# Annotated walk-through: a nanobody against a response regulator

The target was a response regulator transcription factor from Tenacibaculum, possibly just one domain of it. The binder was a nanobody, a single antibody domain that recognizes its target mainly through three loops, CDR1 to CDR3. Residues are numbered sequentially along each chain shown.

Target sequence: MNDSIEAPIKVEEIVFRKENEERYKSLTCKEKEVFELVIKGNSTKQISEMLFIASNTVSTHRKRIKEKLELFSSSDWFKYAIAFEIPVF

Starting binder: EVQLQESGGGLVQAGGSLRLSCAASGSISNIYRAGWYRQAPGKQREVVAVILGPDYRNYVDSVKGRFTISRDNAKNTVYLQMNSLKPEDTAVYYCNVVTDLGEGKTEWGKGTLVTVSS

Folding the sequences together gives this model.
């Protein structure tokens, strides 16, 4: 086995991206900002401070993101982060 | 609420190794994101390594190839294996987990000091 250090893009990630791209595009600009900050591990309070919006507004955005992208488990958030190459930090 | 306890820090010579442990008070099997952060004196806290889901790992460039993050769900523990340590790695290391993505809840440990002498 050679120096196969490369991590090829998995077929399942390519399929996931293709099947869910329109769902991802349905996020508003603010929802996308919130989504990306959640992927980086920020709490609602941190996001509220970073975006200068109320914590309950952040919570509303998080609920809308979950509904639009059908995020019901930690596995769902992970699949989007990996397939759409969202920066994790 | 999950509580985190780091251990494994200490004084080590350059080139040495340490393994940090972050023991959680509850199950971590459903945690989206766990990570190690560090803060050197006079600097901002920076991310070192993250693990997403079961096995996706990412590292800051300065530690790639030297540090390995892992998790053991049976022991509710997150690890950071640190090899080829350098004086620049000297910092307080913090464990962080995201416990509830829907509510935006995260938990931090108290930190463990790593000192790397030349």
């Amino acid at each position: 086995m050679n120096d196969s250090i490369e991590a090829p893009i998995k077929v399942e990630e390519i399929v996931f991206r293709k099947e869910n791209e329109e769902r991802y595009k349905s996020l508003t600009c603010k929802e996308k900002e919130v989504f990306e900050l959640v992927i980086k591990g920020n709490s609602t309070k941190q996001i509220s401070e970073m975006l200068f919006i109320a914590s309950n507004t952040v919570s509303t955005h998080r609920k809308r993101i979950k509904e639009k992208l059908e995020l019901f488990s930690s596995s769902d958030w992970f699949k989007y982060a990996i397939a759409f190459e969202i920066p994790v930090f | 609420e999950v509580q985190l306890q780091e251990s494994g820090g200490g004084l080590v010579q350059a080139g040495g190794s340490l393994r940090l442990s972050c023991a959680a008070s509850g199950s971590i099997s459903n945690i989206y994101r766990a990570g190690w952060y560090r803060q050197a004196p006079g600097k901002q806290r920076e991310v070192v390594a993250v693990i997403l889901g079961p096995d996706y790992r990412n590292y800051v460039d300065s530690v790639k190839g030297r540090f390995t993050i892992s998790r053991d769900n049976a022991k509710n523990t997150v690890y950071l294996q640190m090899n080829s340590l350098k004086p620049e790695d000297t910092a307080v290391y913090y464990c962080n987990v995201v416990t509830d993505l829907g509510e935006g809840k995260t938990e931090w440990g108290k930190g463990t000091l790593v000192t790397v002498s030349s």

The site combined a greasy surface with a polar edge. On the target, Val38, Trp77, Phe78 and Ile82 lay on helices, with Val88 and Phe89 at the chain's end. Nearby were Lys40, Gly41, Ser43, Thr44, Arg62 and Ser74. In the starting model, the binder's CDR1 placed Tyr32 against Ser74 and Phe78, while the Arg33 side chain hydrogen-bonded to the backbone of Lys40 and Val88. Val50, Leu52, Tyr56 and Asn58 of CDR2 covered greasy residues, and CDR3 reached Val38, Trp77, Arg62 and Thr44.

All structures and binding effects here were computed, not measured, and only experiments could confirm them. Each trial altered the best design so far, called the parent.

## Trial 1: L101P

Should L101P be made, the model expected recognition of the target to improve plainly. Leu101, in CDR3, had touched the target's Val38 and Trp77, and its backbone had hydrogen-bonded to Arg62. Pro101 kept the Arg62 bond and the Trp77 contact but gave up Val38. Pro54 in CDR2 gained contact with Phe78, a possible compensation. The substitution was carried forward.

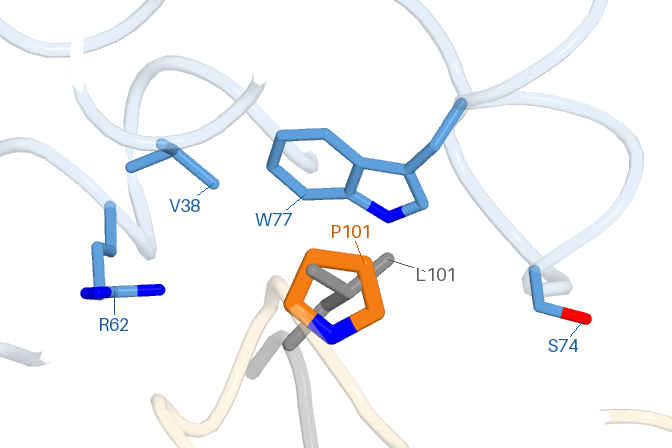
L101P beside the target's Val38, Arg62, Ser74 and Trp77, with the old side chain gray, the new one orange and target residues blue. Only one of the repeated predictions is pictured each time, with dashes for its possible hydrogen bonds; only those that persist from model to model count as bonds in the text.

## Trial 2: R33N/P54A

With R33N/P54A, the binder was predicted to hold the target far less firmly. Arg33, in CDR1, had bonded to the backbone of the target's Lys40 and Val88 and lain against Lys40 and Gly41. Asn33 bonded instead to the backbone of Ile39 and Val88 and met Phe89. In CDR2, Ala54 lost Pro54's contact with Phe78. The whole pose changed, and Asn's shorter side chain may have contributed, but the two substitutions cannot be separated. The parent stayed.

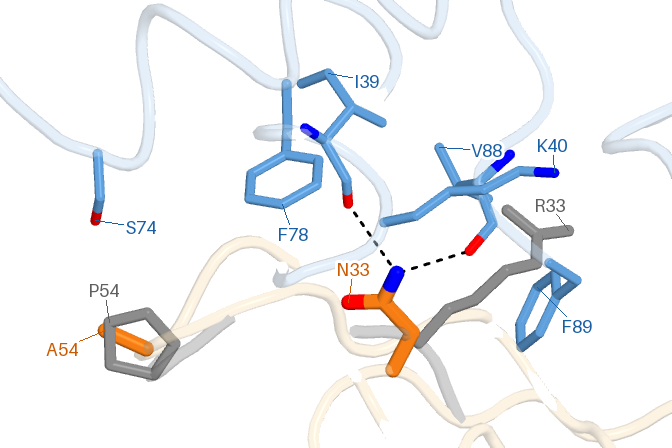
R33N/P54A near the target's Ile39, Lys40, Ser74, Phe78, Val88 and Phe89, with the old binder laid onto the new pose.

## Trial 3: P101R/G102Q

The P101R/G102Q change seemed to hurt predicted binding badly. Both residues sit in CDR3, where Pro101 had engaged the target's Arg62 and Trp77 and Gly102 had made only slight contact with them. Neither replacement kept a lasting contact. The binder shifted, and Tyr32 lost its bond to the backbone of Ile39, though Asp55 gained a salt bridge with Lys10. Placing a positive Arg near the target's positive Arg62 may have been unfavorable. The parent was retained.

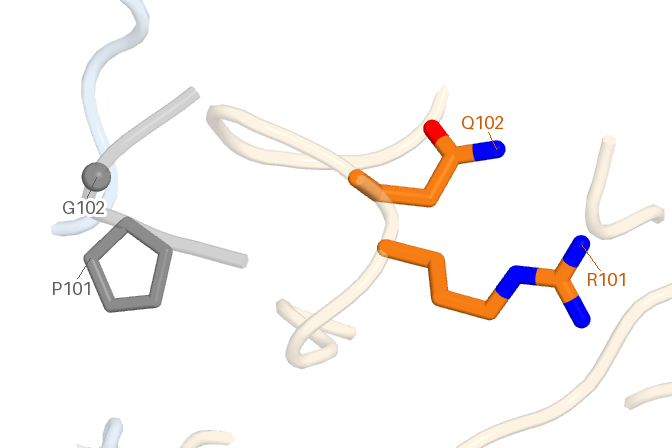
P101R/G102Q, with the old binder laid onto the new pose and no target residue close enough to be drawn.

## Trial 4: G102L

In this model, G102L appeared to leave the binder no better or worse at binding the target. Leu102, in CDR3, touched the target's Arg62, Lys63 and Lys66, and its backbone bonded to Arg62, where Gly102 had offered little. Meanwhile, the binder's Glu103 lost its salt bridge with Lys66, and Tyr56 lost Phe78. These gains and losses may have offset each other. The parent stayed as it was.

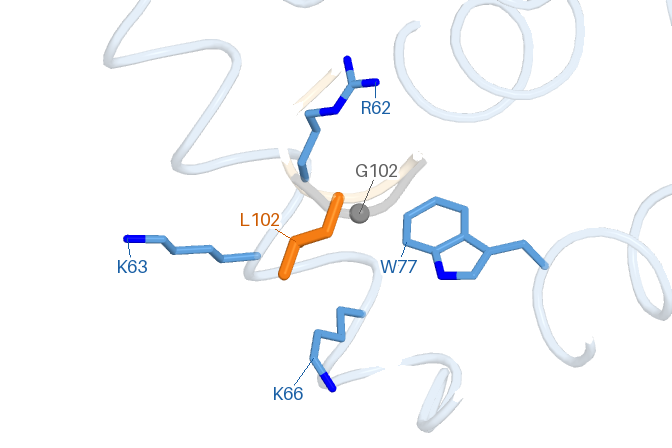
G102L beside the target's Arg62, Lys63, Lys66 and Trp77.

## Trial 5: P101S

The effect of P101S on predicted binding, judged against the parent, was a large reduction. Ser101 kept both of Pro101's contacts in CDR3: the backbone bond to the target's Arg62 and the touch on Trp77. The visible losses lay elsewhere: Asn30 to Ser74, Tyr56 to Phe78, and the Glu103 salt bridge with Lys66. Since that salt bridge was also missing in the neutral G102L model, its loss alone is a poor explanation. The parent was kept.

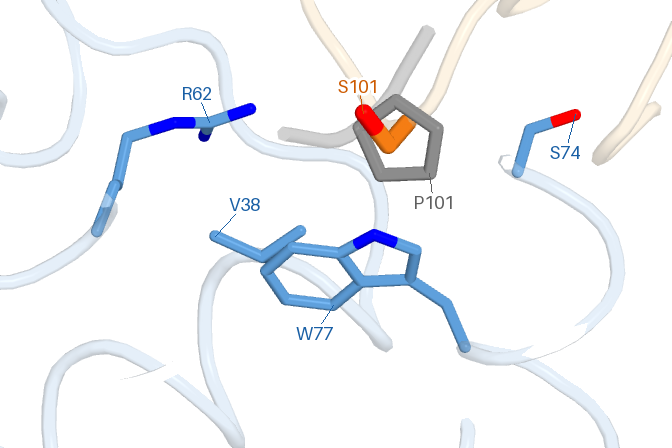
P101S beside the target's Val38, Arg62, Ser74 and Trp77.

## Trial 6: Y59M

Should Y59M be made, the model expected recognition of the target to continue unaltered. Tyr59, in CDR2, had only grazed the target's Phe89, and Met59 did the same. Val60 next door gained contact with Phe89. With so little resting on position 59, a neutral result is unsurprising. The parent did not change.

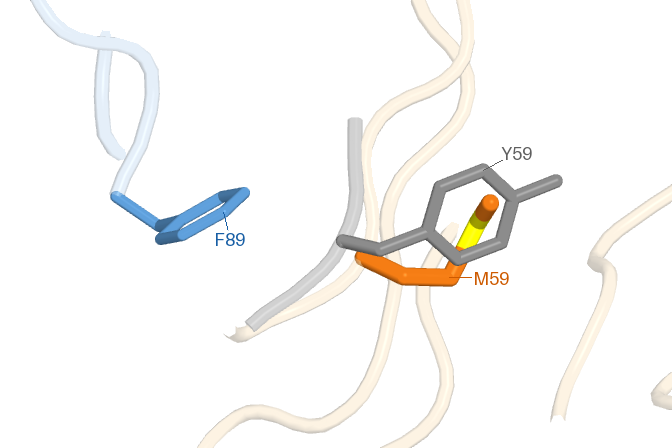
Y59M beside the target's Phe89.

## Trial 7: G102A

With G102A, the binder was predicted to hold the target just as firmly. Ala102 touched the target's Lys66, where Gly102 had made only slight contact with Arg62 and Trp77. Again the Glu103 salt bridge with Lys66 disappeared. As with Leu at this CDR3 position, a new contact may have balanced the lost one. The parent remained in place.

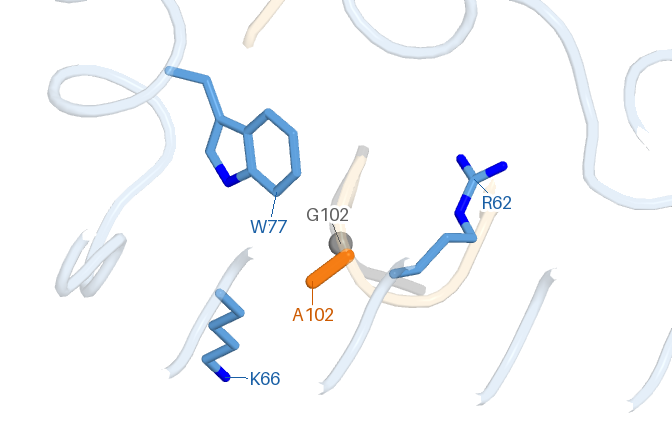
G102A beside the target's Arg62, Lys66 and Trp77.

## Trial 8: V50Y

The V50Y change seemed to hurt predicted binding. Val50, in CDR2, had rested on the target's Phe89; Tyr50 covered both Val88 and Phe89. Yet Arg33 moved off Lys40 and Gly41 and onto Phe89, and Tyr56 lost Phe78. The bulkier ring may have crowded its neighbors, so extra aromatic contact did not pay. The parent was retained.

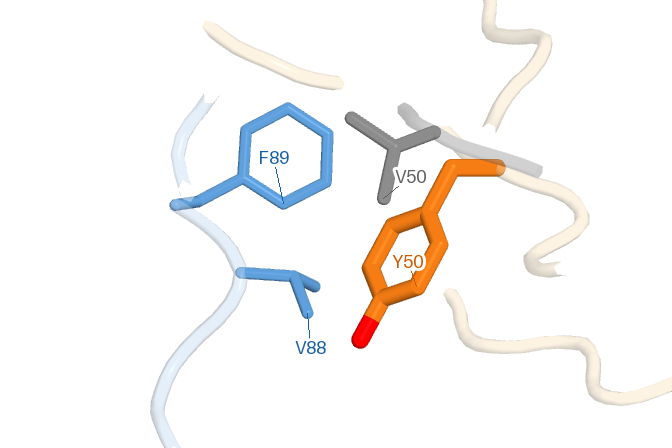
V50Y beside the target's Val88 and Phe89.

## Trial 9: R33Y/V50W

In this model, R33Y/V50W appeared to leave the binder far worse at binding the target. Tyr33, in CDR1, touched Phe89 but made none of Arg33's hydrogen bonds to the target's backbone. Trp50, in CDR2, stayed on Phe89, as Val50 had. Tyr56 and Asn58 also lost contacts. Losing the Arg33 bonds is a plausible cause, though the pair was tested only together. The parent stood.

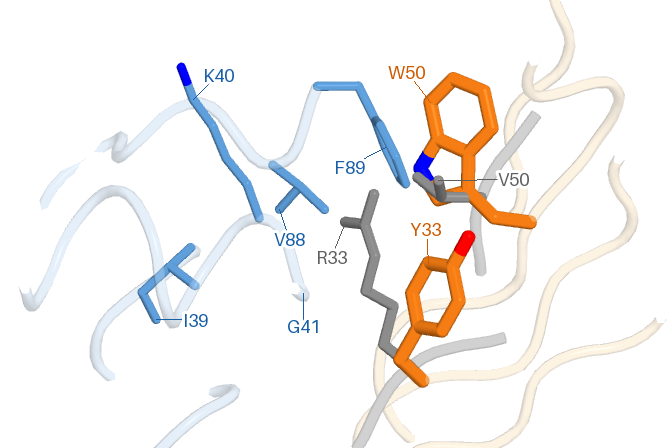
R33Y/V50W near the target's Ile39, Lys40, Gly41, Val88 and Phe89.

## Trial 10: Y32P/Y59T

The effect of Y32P/Y59T on predicted binding, judged against the parent, was a plain improvement. Tyr32, in CDR1, had bonded to the backbone of the target's Ile39 and covered Ile39, Trp77 and Phe78. The smaller Pro32 touched only Ser74 and Phe78. Thr59, in CDR2, made slight contact with Asp3 and Phe89. Elsewhere, Val50 gained Val88, Val60 gained Phe89 and Pro101 gained Ser74, which may have outweighed the losses. Credit cannot be divided between the two substitutions, and both were carried forward.

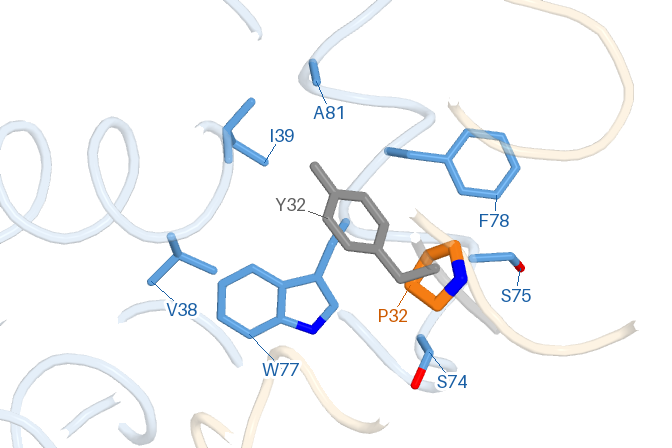
Y32P, from the paired change, near the target's Val38, Ile39, Ser74, Ser75, Trp77, Phe78 and Ala81.

## Trial 11: T106V

Should T106V be made, the model expected recognition of the target to continue unaltered. Thr106, in CDR3, lay against the target's Ser43, and Val106 did likewise. The two side chains are similar in size, which may explain why the swap made no difference. The parent was unchanged.

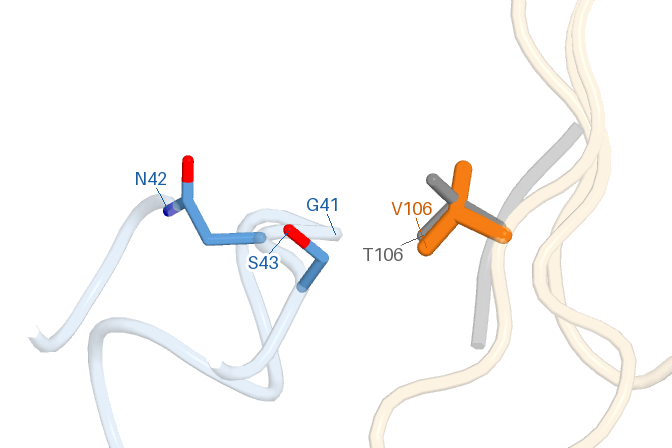
T106V beside the target's Gly41, Asn42 and Ser43.

## Trial 12: R33F

With R33F, the binder was predicted to hold the target far less firmly. In the parent, the Arg33 side chain bonded to the backbone of the target's Ile39, Lys40 and Val88 and lay against Lys40 and Gly41. For Phe33, the model could not settle on a trustworthy placement, so its contacts cannot be read. Phe's side chain cannot form hydrogen bonds like Arg's, a likely part of the problem. The parent stayed.

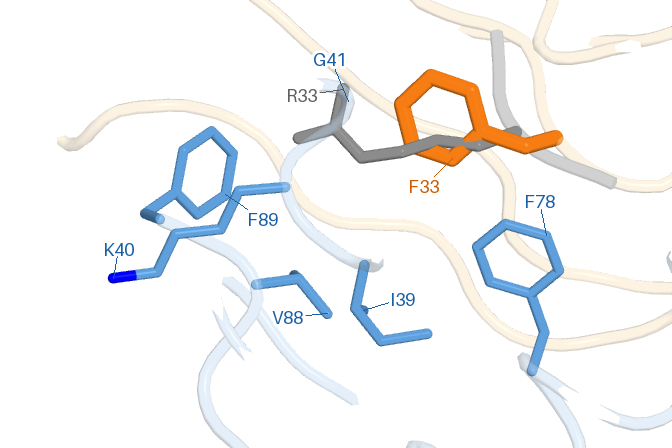
R33F near the target's Ile39, Lys40, Gly41, Phe78, Val88 and Phe89.

## Trial 13: G53L

The G53L change seemed to help, with a plain gain in predicted binding. Gly53, in CDR2, had only brushed the target's Phe78, and Leu53 only brushed Ile82. Leu52 even lost its contact with Val88. The listed contacts therefore do not explain the gain. G53L was carried forward.

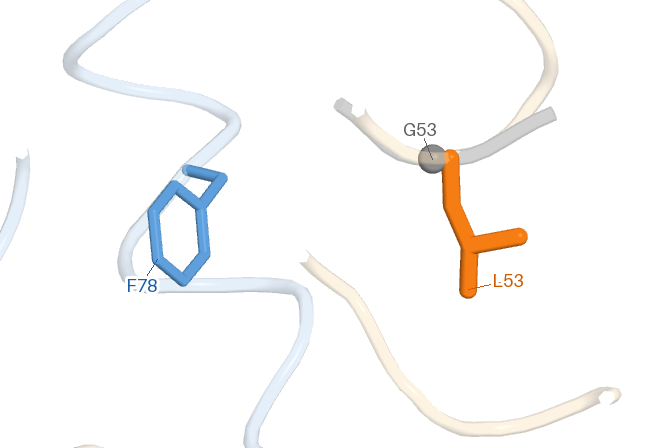
G53L beside the target's Phe78.

## Trial 14: G104S

In this model, G104S appeared to leave the binder far worse at binding the target. Gly104, in CDR3, had paired backbone to backbone with the target's Thr44. Ser104 bonded to Thr44 and Arg62 through its side chain instead, and Glu103 formed a salt bridge with Lys66. But Val98 lost Gly41 and Thr106 lost Ser43. Adding a side chain where Gly had none may have disturbed this close fit, despite the new polar contacts. The parent was kept.

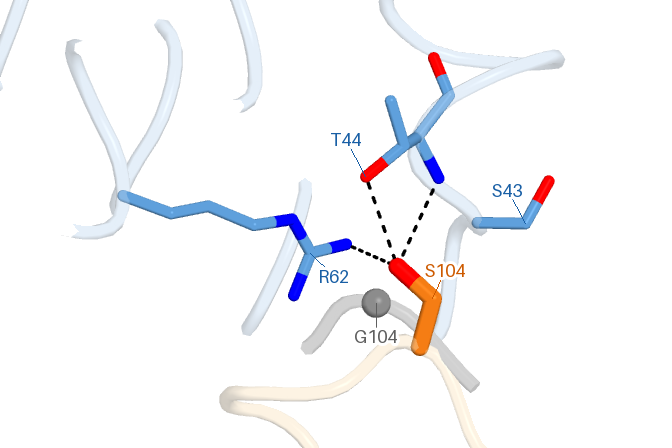
G104S beside the target's Ser43, Thr44 and Arg62.

## Trial 15: P32F

The effect of P32F on predicted binding, judged against the parent, was a plain reduction. Phe32, in CDR1, covered the target's Ile39, Ser74, Trp77 and Phe78, more than Pro32 had. In exchange, Pro101 lost Ser74 and Phe78, and Arg33 lost Phe78. The larger ring may have displaced these neighbors. The parent was retained.

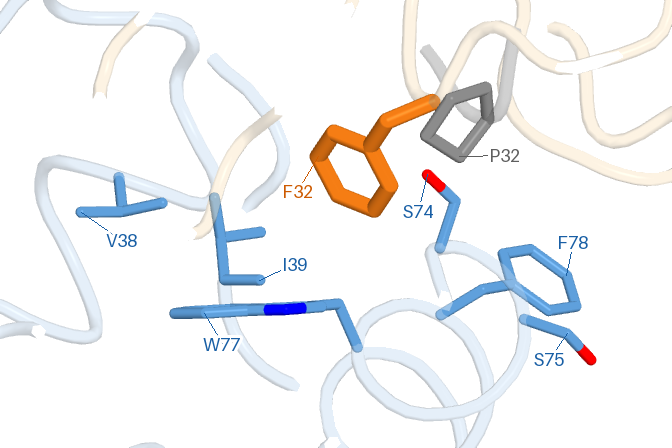
P32F near the target's Val38, Ile39, Ser74, Ser75, Trp77 and Phe78.

## Trial 16: L52T/T59W

Should L52T/T59W be made, the model expected recognition of the target to deteriorate plainly. Both positions are in CDR2. Leu52 had covered the target's Ile5, Phe78 and Ile82; Thr52 reached Phe78 and Val88. Trp59 gained contact with Ser4. Pro101 lost Phe78, and Gly104 lost its bond to Thr44. Thr's smaller, more polar side chain may suit this greasy spot less well, but the pair leaves that unproven. The parent stayed.

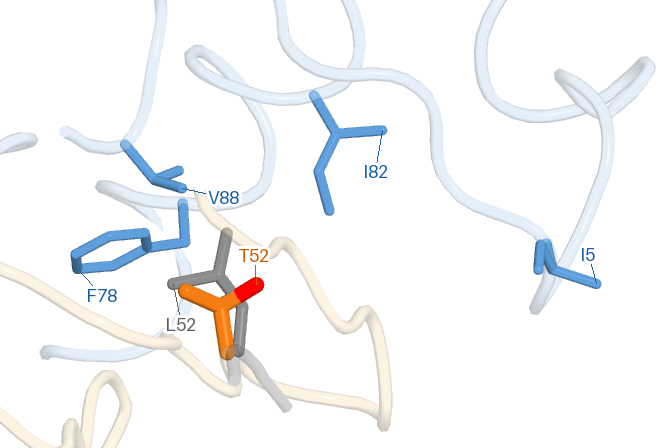
L52T, from the paired change, near the target's Ile5, Phe78, Ile82 and Val88.

## Trial 17: R57H

With R57H, the binder was predicted to hold the target just as firmly. Arg57, in CDR2, had paired backbone to backbone with the target's Glu6, while His57 kept no steady contact. Gly104's bond to Thr44 also vanished, but Pro32 gained Ser75 and Leu52 gained Val88, perhaps balancing the account. The parent did not change.

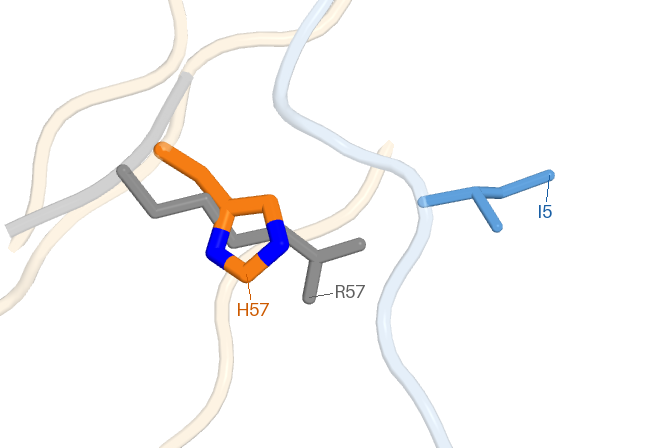
R57H beside the target's Ile5.

## Trial 18: N58W

The N58W change seemed to do nothing to predicted binding. Asn58, in CDR2, had bonded through its side chain to the backbone of the target's Asn2, Asp3 and Ser4. Trp58 made none of those bonds but covered Ile5, Ile82, Val88 and Phe89. Greasy contact may have replaced polar contact at equal value. The parent stood.

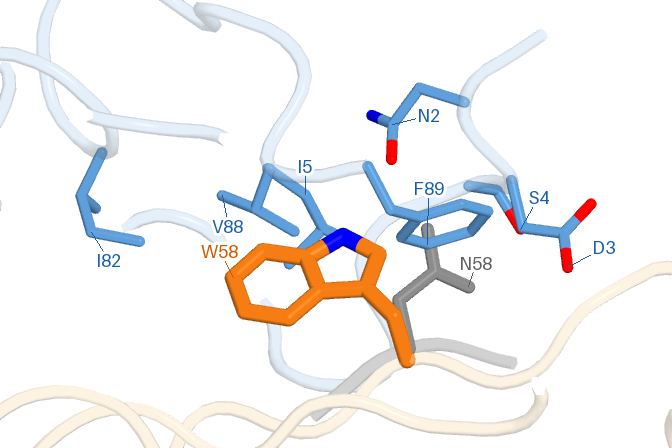
N58W near the target's Asn2, Asp3, Ser4, Ile5, Ile82, Val88 and Phe89.

## The best design and what this target wants

The best design was the parent that emerged from trial 13, carrying L101P, Y32P, Y59T and G53L. Its binding was predicted to be far better than the starting binder's.

Final binder: EVQLQESGGGLVQAGGSLRLSCAASGSISNIPRAGWYRQAPGKQREVVAVILLPDYRNTVDSVKGRFTISRDNAKNTVYLQMNSLKPEDTAVYYCNVVTDPGEGKTEWGKGTLVTVSS

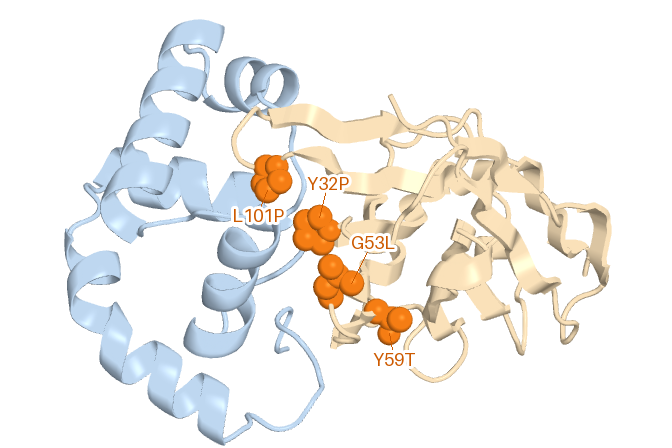
The whole final complex, with the target pale blue, the binder pale orange and the side chains that differ from the start shown as orange spheres.

The predictions favor keeping Arg at position 33, where its side chain bonds to the target's backbone around Ile39, Lys40 and Val88. Phe alone was far worse there, and Asn and Tyr also failed in pairs. At 101, Pro was favored over Leu and Ser; Arg fared badly alongside G102Q. Gly104 should stay, since even small Ser was costly.

The greasy surface around Phe78, Ile82, Val88 and Phe89 seems to want nonpolar side chains of modest size. Val50 was preferred to Tyr, and Leu52 looks worth keeping, though its replacement was tested only alongside T59W. Pro32 was preferred to Phe, while its advantage over Tyr came together with Y59T. Leu53 beat Gly for reasons the contacts do not show.

Other positions were more forgiving. Ala or Leu at 102, Val at 106, His at 57 and Trp at 58 were each predicted to be neutral. The main things to avoid are losing Arg33's hydrogen bonds, adding a side chain at 104, and filling positions 32 or 50 with large aromatic rings simply to gain contacts.